The target is a site-specific DNA-methyltransferase (adenine-specific) from Bradyrhizobium, possibly just one domain of it.

Target sequence: MTNTDLIEQSFAIAWSVLERTGELGEPNWSANFLLDEIIERFRCGERRRLVLSNYAIDAYRRQPIKLVS

Starting nanobody, numbered sequentially along its chain: QVKLEESGGGLVQAGRSLRLSCAASEHTDDIIVMGWFRQAPGKERESVAVILVANDATSYADSVKGRFTISRDNAKKTLYLQMNSLKPEDTAVYYCAARSLRYPDEWSWGQGTQVTVSS

All structures and binding effects here are computed predictions, not measurements.

## Variant 1

Q: In the binder's CDR2, N55 grazes the target's A12 and S16, while S59 rests against its W15 and P27. Is predicted binding preserved with N55->I and S59->D?

A: No, it's reduced, and the starting design stays. The model cannot place this variant reliably. Aspartate may be unwelcome near the target's acidic E26, but either edit could be responsible.

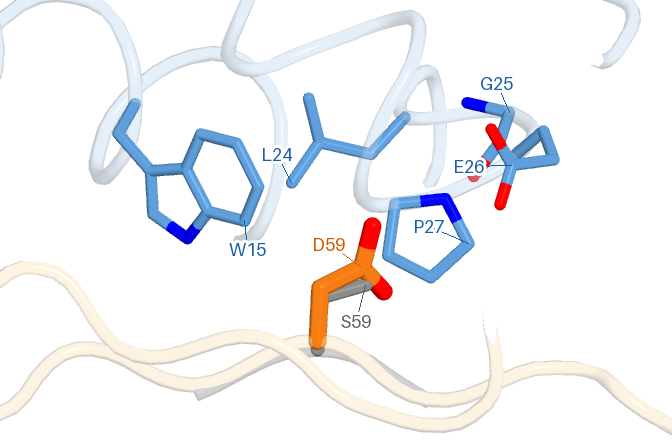
S59->D is overlaid on the earlier pose near target W15, E26 and P27, with the old side chain gray, the new one orange and target residues blue. Each close-up shows one of several predicted models, with close polar atoms joined by dashes; the discussion ignores those that don't recur across predictions.

## Variant 2

Q: Does S59->Q alone, at the binder's contact with target W15 and P27, push predicted affinity up or down?

A: Up, by a lot, making this the best design so far. Q59 keeps both contacts and hydrogen-bonds to the backbone of target G25. The binder's framework S47 also gains a bond to the backbone of target N28. Glutamine probably has the length to lie along the rings and still reach the loop with its amide.

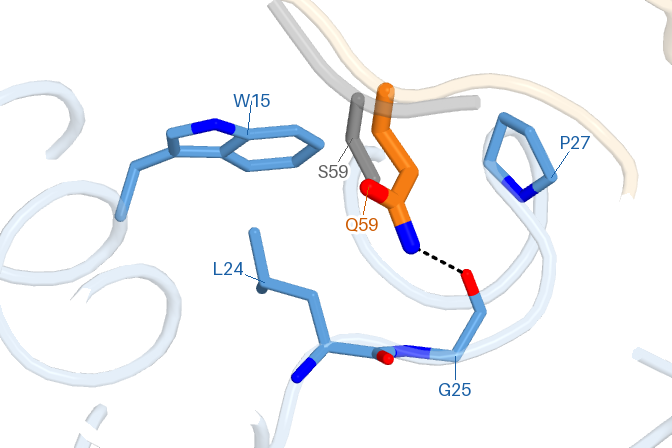
S59->Q is shown with target W15, L24, G25 and P27.

## Variant 3

Q: D105, in the binder's CDR3, forms a salt bridge with target R43. Any predicted binding penalty from D105->R?

A: Yes, a heavy one, and the edit is dropped. No dependable binding pose emerges. Reversing the charge likely turns attraction into repulsion between arginines.

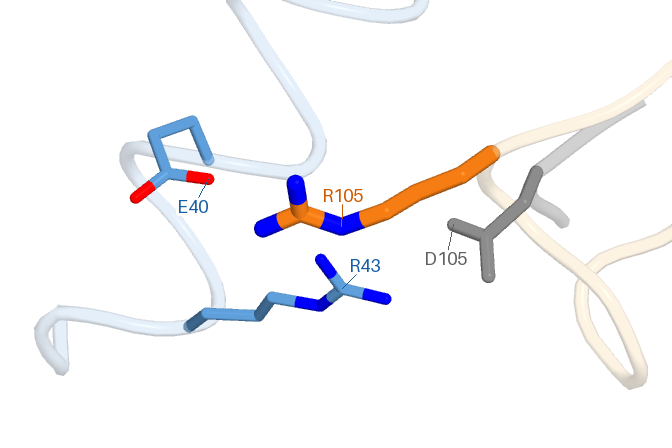
D105->R is shown with target E40 and R43.

## Variant 4

Q: R102, in the binder's CDR3, has no lasting contact with the target. Could R102->E boost predicted binding?

A: No, it likely stays level, so the best design so far is unchanged. E102 also stays clear of the target, which may be why this reversal is tolerated. Elsewhere, binder I32 gains contact with target F11, while binder A54 loses its backbone hydrogen bond to target E8.

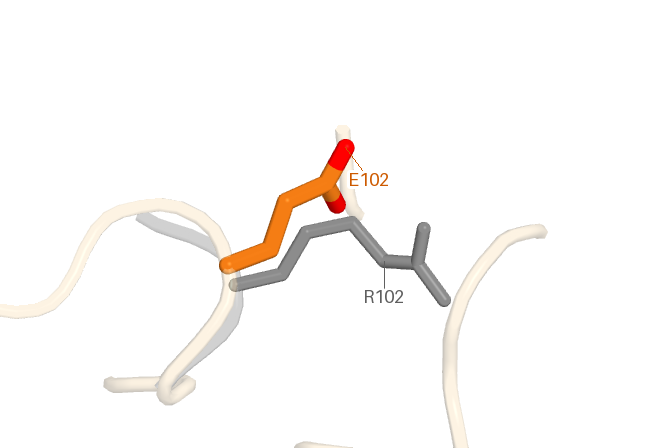
R102->E is shown, with no target residue close enough to draw.

## Variant 5

Q: The binder's D30, in CDR1, touches and hydrogen-bonds to target T4. Its A54, in CDR2, lies against target E8. Do D30->Y and A54->N reduce predicted affinity?

A: Yes, it seems to fall sharply, and neither is kept. Y30 still touches T4 but loses the hydrogen bond, while N54 touches E8 and bonds to it through its backbone. The lost bond may matter, though the contacts hardly explain so large a drop.

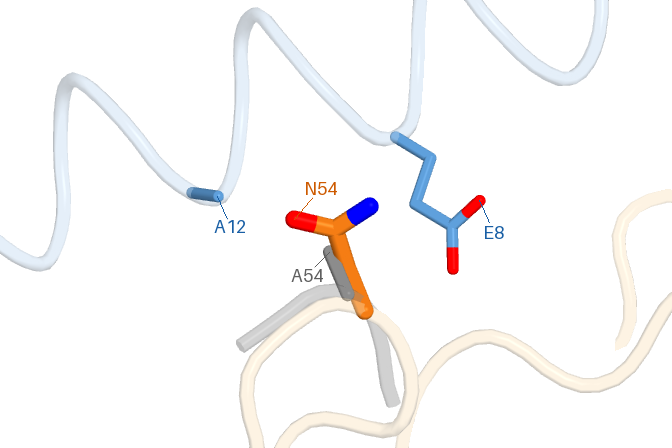
A54->N is shown with target E8 and A12.

## Variant 6

Q: The binder's Q59 lies against target W15 and P27 and bonds to the G25 backbone. Should I expect Q59->K to leave binding intact, or change it?

A: Expect a large change for the worse, so Q59 stays. K59 touches the target's W15, L24 and P27, but the G25 bond disappears, as does the bond from binder S47 to target E26. Length alone seems insufficient: this loop apparently suits a neutral amide better than a charged amine.

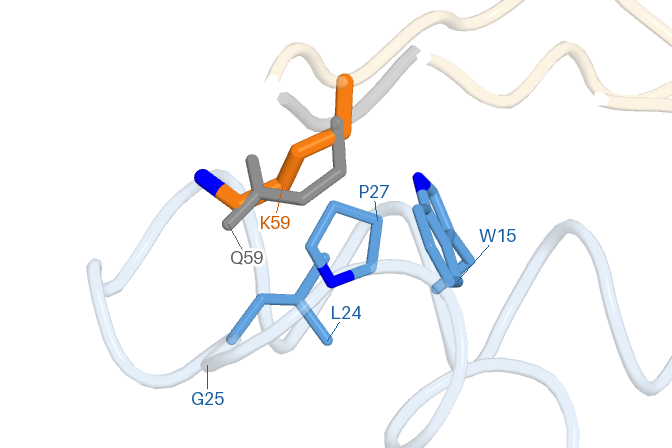
Q59->K is shown with target W15, L24, G25 and P27.

## Variant 7

Q: The binder's V33, in CDR1, brushes target F11, and its V53, in CDR2, brushes target E8. Is predicted binding preserved with V33->A and V53->Y?

A: No, it's greatly reduced, and both are discarded. The binder's placement becomes uncertain. Alanine may leave a gap beside F11, or tyrosine may crowd the helix at E8.

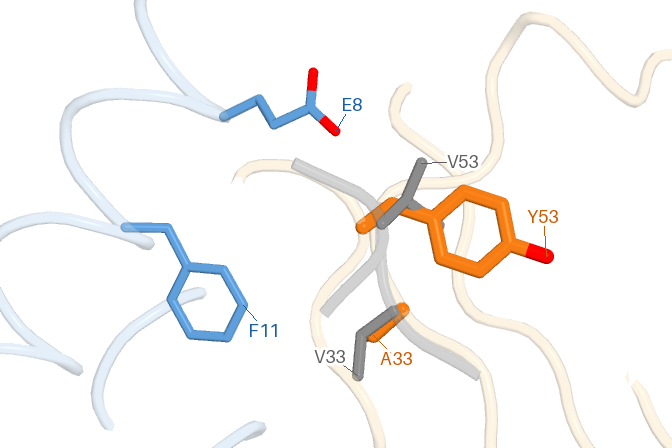
V53->Y and V33->A are overlaid on the earlier pose beside target E8 and F11.

## Variant 8

Q: The binder's L52, in CDR2, nestles against target F11, A12 and W15. Its R99, in CDR3, hydrogen-bonds to target N32, touches L35 and forms a salt bridge with D36. Do L52->T and R99->M push predicted affinity up or down?

A: Far down, so neither is kept. T52 touches only W15, and M99 meets target A31, N32 and L35 without polar bonds. The pose shifts, adding some nonpolar contacts but breaking the hydrogen bonds of binder D30 and S47. Reduced hydrophobic cover and the lost salt bridge are both plausible causes.

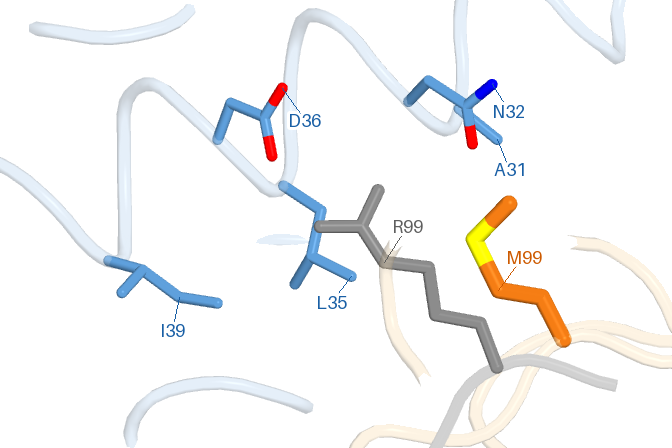
R99->M is shown with target A31, N32, L35, D36 and I39.

## Variant 9

Q: Any predicted penalty from R99->H alone, where the binder's arginine engages target N32, L35 and D36?

A: Yes, a severe one, so R99 stays. The model finds no convincing pose. Histidine is shorter and mostly uncharged, so it probably cannot bond to N32 and pair with D36 as arginine does.

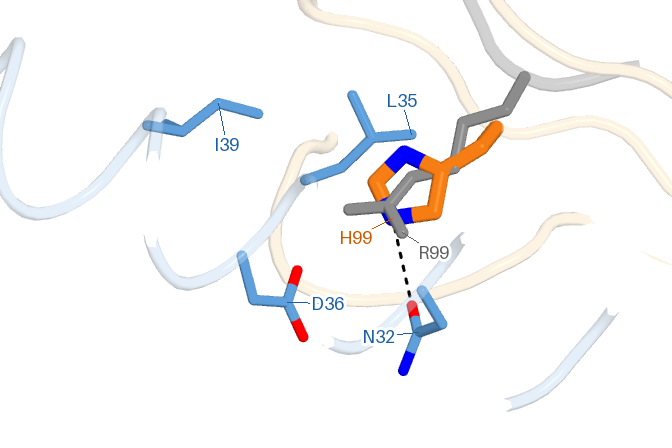
R99->H is shown with target N32, L35, D36 and I39.

## Variant 10

Q: The binder's L52 sits against target F11, A12 and W15, while P104, in CDR3, skims target I39 and R43. Could L52->I with P104->L boost predicted binding?

A: No, it likely weakens binding greatly, and both are dropped. No trustworthy pose results. Isoleucine branches closer to the backbone and may fit the aromatic patch poorly, or losing proline may loosen CDR3.

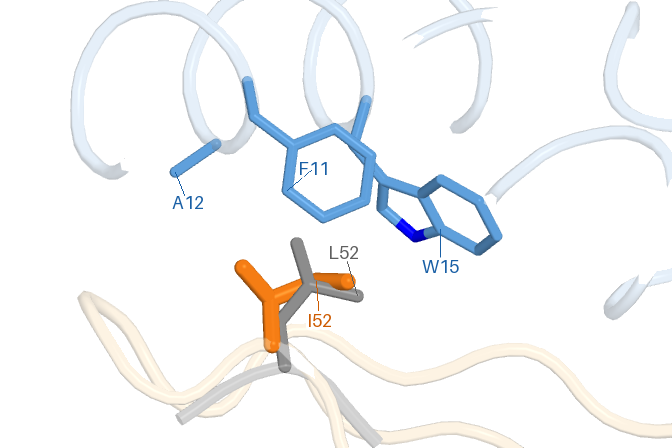
L52->I is shown with target F11, A12 and W15.

## Variant 11

Q: The binder's A57, in CDR2, lightly touches target W15 and E19, and its R99 engages target N32, L35 and D36. Do A57->F and R99->W reduce predicted affinity?

A: Yes, it seems to drop steeply, and neither is kept. The model cannot settle on a pose. Tryptophan cannot form the salt bridge with D36, which fits the earlier losses at 99, though F57 may add crowding.

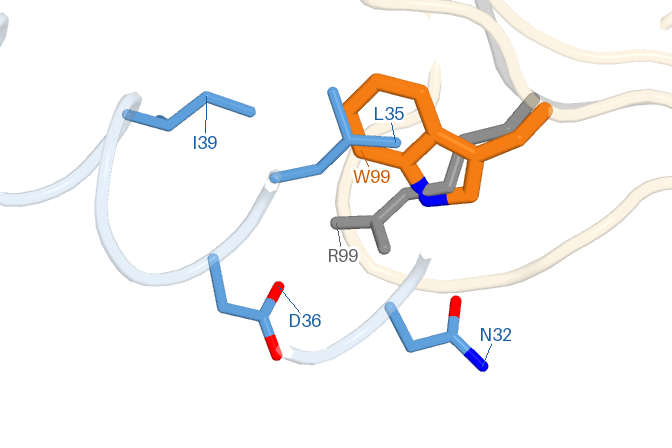
R99->W is shown with target N32, L35, D36 and I39.

## Variant 12

Q: The binder's D30 hydrogen-bonds to target T4, and its D105 pairs with target R43. Should I expect D30->Q and D105->L to leave binding intact, or change it?

A: Expect it to get much worse, so both aspartates stay. The predicted pose is unreliable. Leucine offers R43 no negative charge, consistent with the D105->R result, but Q30 may share the blame.

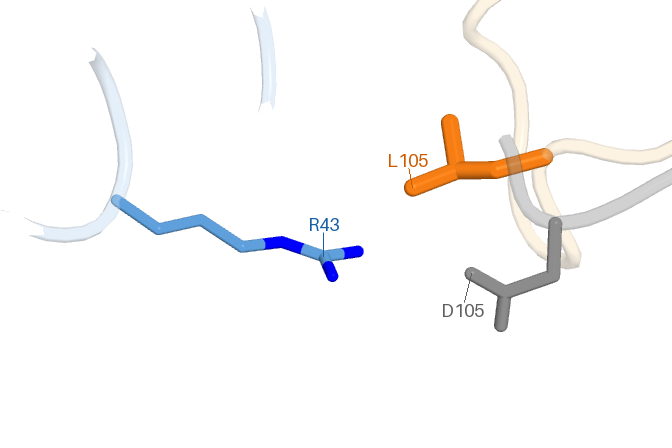
D105->L is shown with target R43.

## Variant 13

Q: The binder's L52 contacts target F11, A12 and W15, and its L101, in CDR3, contacts target T4, I7 and I39. Is predicted binding preserved with L52->I and L101->Y?

A: No, it's much reduced, and both are set aside. Again the binder has no clear placement. I52 has now appeared in two poor variants, which casts suspicion on it and leaves the effect of Y101 unknown.

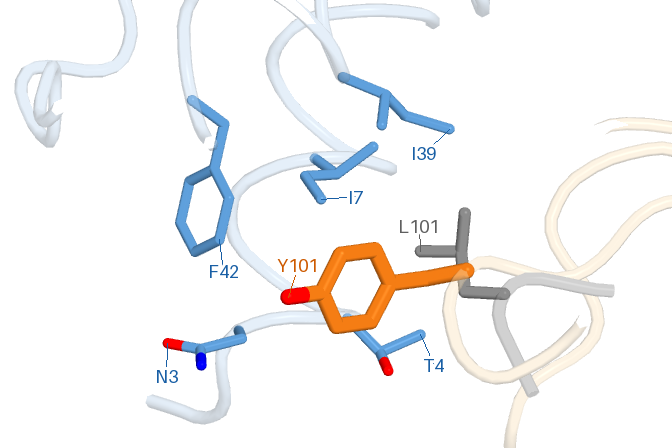
L101->Y is shown with target N3, T4, I7, I39 and F42.

## Variant 14

Q: The binder's V53 only grazes target E8, while its L101 rests on target T4, I7 and I39. Do V53->T and L101->F push predicted affinity up or down?

A: Up, and both edits join the best design so far. T53 hydrogen-bonds to E8, although binder A54 loses its backbone bond there. F101 keeps T4 and I7 and trades I39 for target N3 and F42. Binder I32 gains contact with target I7 and F11, and binder V33 with F11. Threonine adds a hydroxyl at about valine's size, and phenylalanine offers a broader nonpolar face, so either could account for the gain.

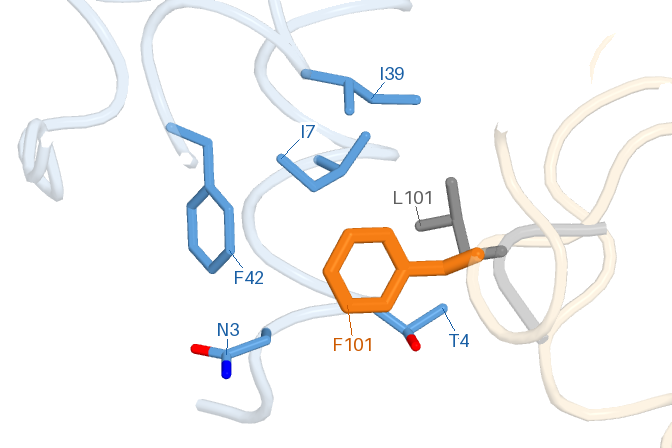
L101->F is shown with target N3, T4, I7, I39 and F42.

## Variant 15

Q: The binder's A57 brushes target W15 and E19, and its W107, in CDR3, touches and hydrogen-bonds to target N32. Any predicted penalty from A57->R and W107->H?

A: Yes, a large one, and neither is kept. R57 forms a salt bridge with E19 and H107 keeps the N32 contacts, so the drop is hard to explain. Binder V33 gains target L35, while binder L52 loses target A12. Bulk at 57 or the smaller ring at 107 may unsettle the loops.

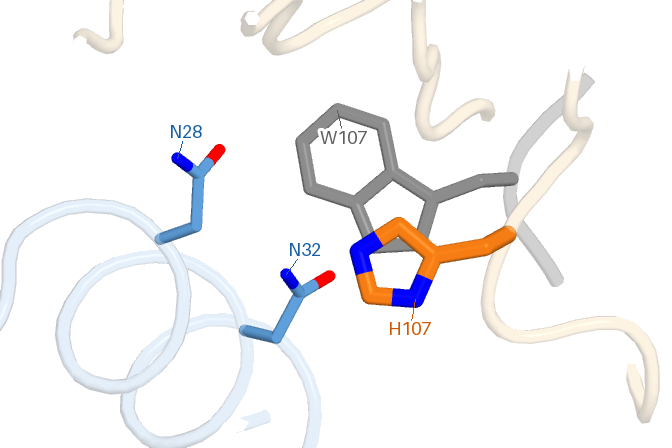
W107->H is shown with target N28 and N32.

## Variant 16

Q: The binder's V50, in CDR2, and Q59 both lie against target W15 and P27, and Q59 bonds to the G25 backbone. Could V50->A with Q59->F boost predicted binding?

A: No, it likely cuts binding sharply, and both are dropped. No credible pose is found. Alanine would cover less of the rings, and phenylalanine's side chain cannot hydrogen-bond to the loop; either could be costly.

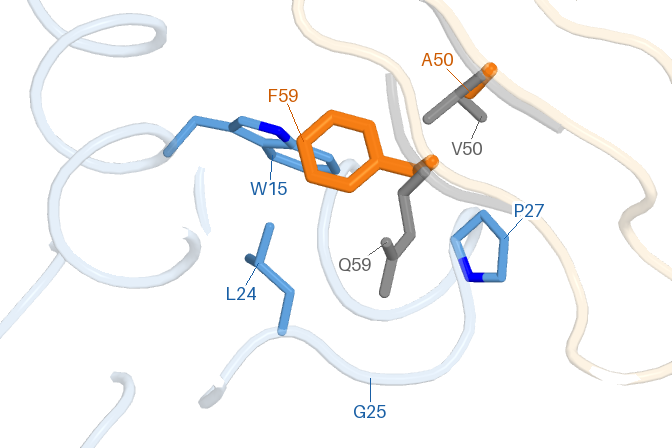
Q59->F and V50->A are overlaid on the earlier pose beside target W15, L24, G25 and P27.

## Variant 17

Q: The binder's A57 skims target W15 and E19, and its R102 makes no stable target contact. Do A57->G and R102->E reduce predicted affinity?

A: No, it seems to increase, and this becomes the best design so far. G57 just brushes W15, and E102 stays clear of the target. Binder N55 now rests on target A12, while binder W107 lies less closely against target N32. Glycine may let CDR2 settle, since R102->E alone was neutral. That was on an earlier design, however, so the credit is uncertain.

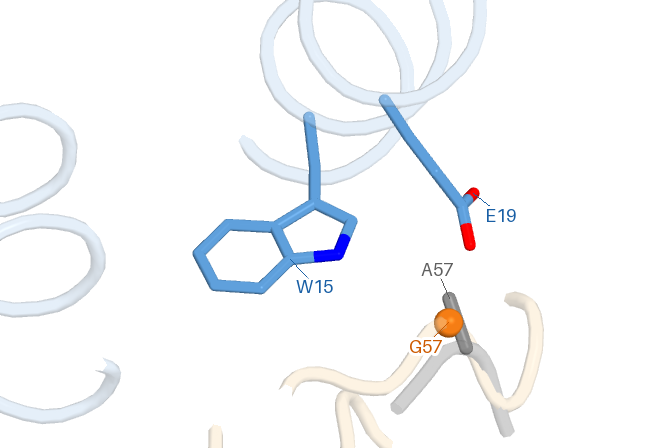
A57->G is shown with target W15 and E19.

## Variant 18

Q: The binder's F101 contacts target N3, T4, I7 and F42, and its W107 hydrogen-bonds to target N28 and N32. Should I expect F101->S and W107->Y to leave binding intact, or change it?

A: Expect a marked change for the worse, so neither is kept. Y107 retains both bonds, but S101 reaches only T4, hydrogen-bonding to it. Binder D30 loses its own bond to T4, and binder I32 and V33 lose target I7 and F11, respectively. A new contact from binder D62 to target S69 evidently does not compensate. Lost nonpolar bulk at 101 is the likelier cause, though it is not tested alone.

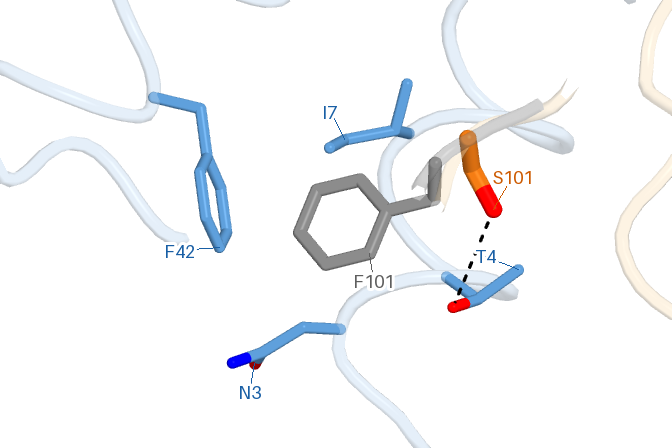
F101->S is shown with target N3, T4, I7 and F42.

## What the predictions favor

The best design overall is variant 17, carrying V53->T, A57->G, S59->Q, L101->F and R102->E. It is predicted to bind far better than the start, with a confidently modelled interface.

Final sequence: QVKLEESGGGLVQAGRSLRLSCAASEHTDDIIVMGWFRQAPGKERESVAVILTANDGTQYADSVKGRFTISRDNAKKTLYLQMNSLKPEDTAVYYCAARSFEYPDEWSWGQGTQVTVSS

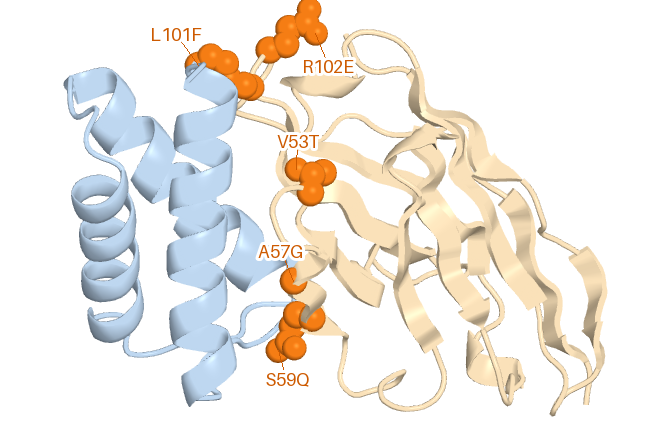
The final complex is shown with the target pale blue, the binder pale orange and side chains that differ from the start as orange spheres.

The predictions favor close nonpolar cover of the target's helices. Binder I32 and V33 meet target F11, L52 spans F11, A12 and W15, and V50 lies against W15 and P27. A large hydrophobic residue at binder 101, here phenylalanine, covers target I7 and F42.

Around these, they favor well-matched polar partners. The clearest single gain is glutamine at binder 59, which bonds to the backbone of target L24 and G25. Binder R99 pairs with target D36, and binder D105 with target R43; single replacements at either are very costly in the model. Further hydrogen bonds join binder D30 to target T4, T53 to target E8, S47 to target E26 and N28, and W107 to target N28 and N32.

The predictions argue against lysine at binder 59 and against losing the charge at 99 or 105. More tentatively, because the edits came in pairs, they disfavor threonine or isoleucine at 52, bulk at 53 or 57, a small residue at 101, and replacing D30 or W107. Position 102, away from the target, seems to tolerate either charge.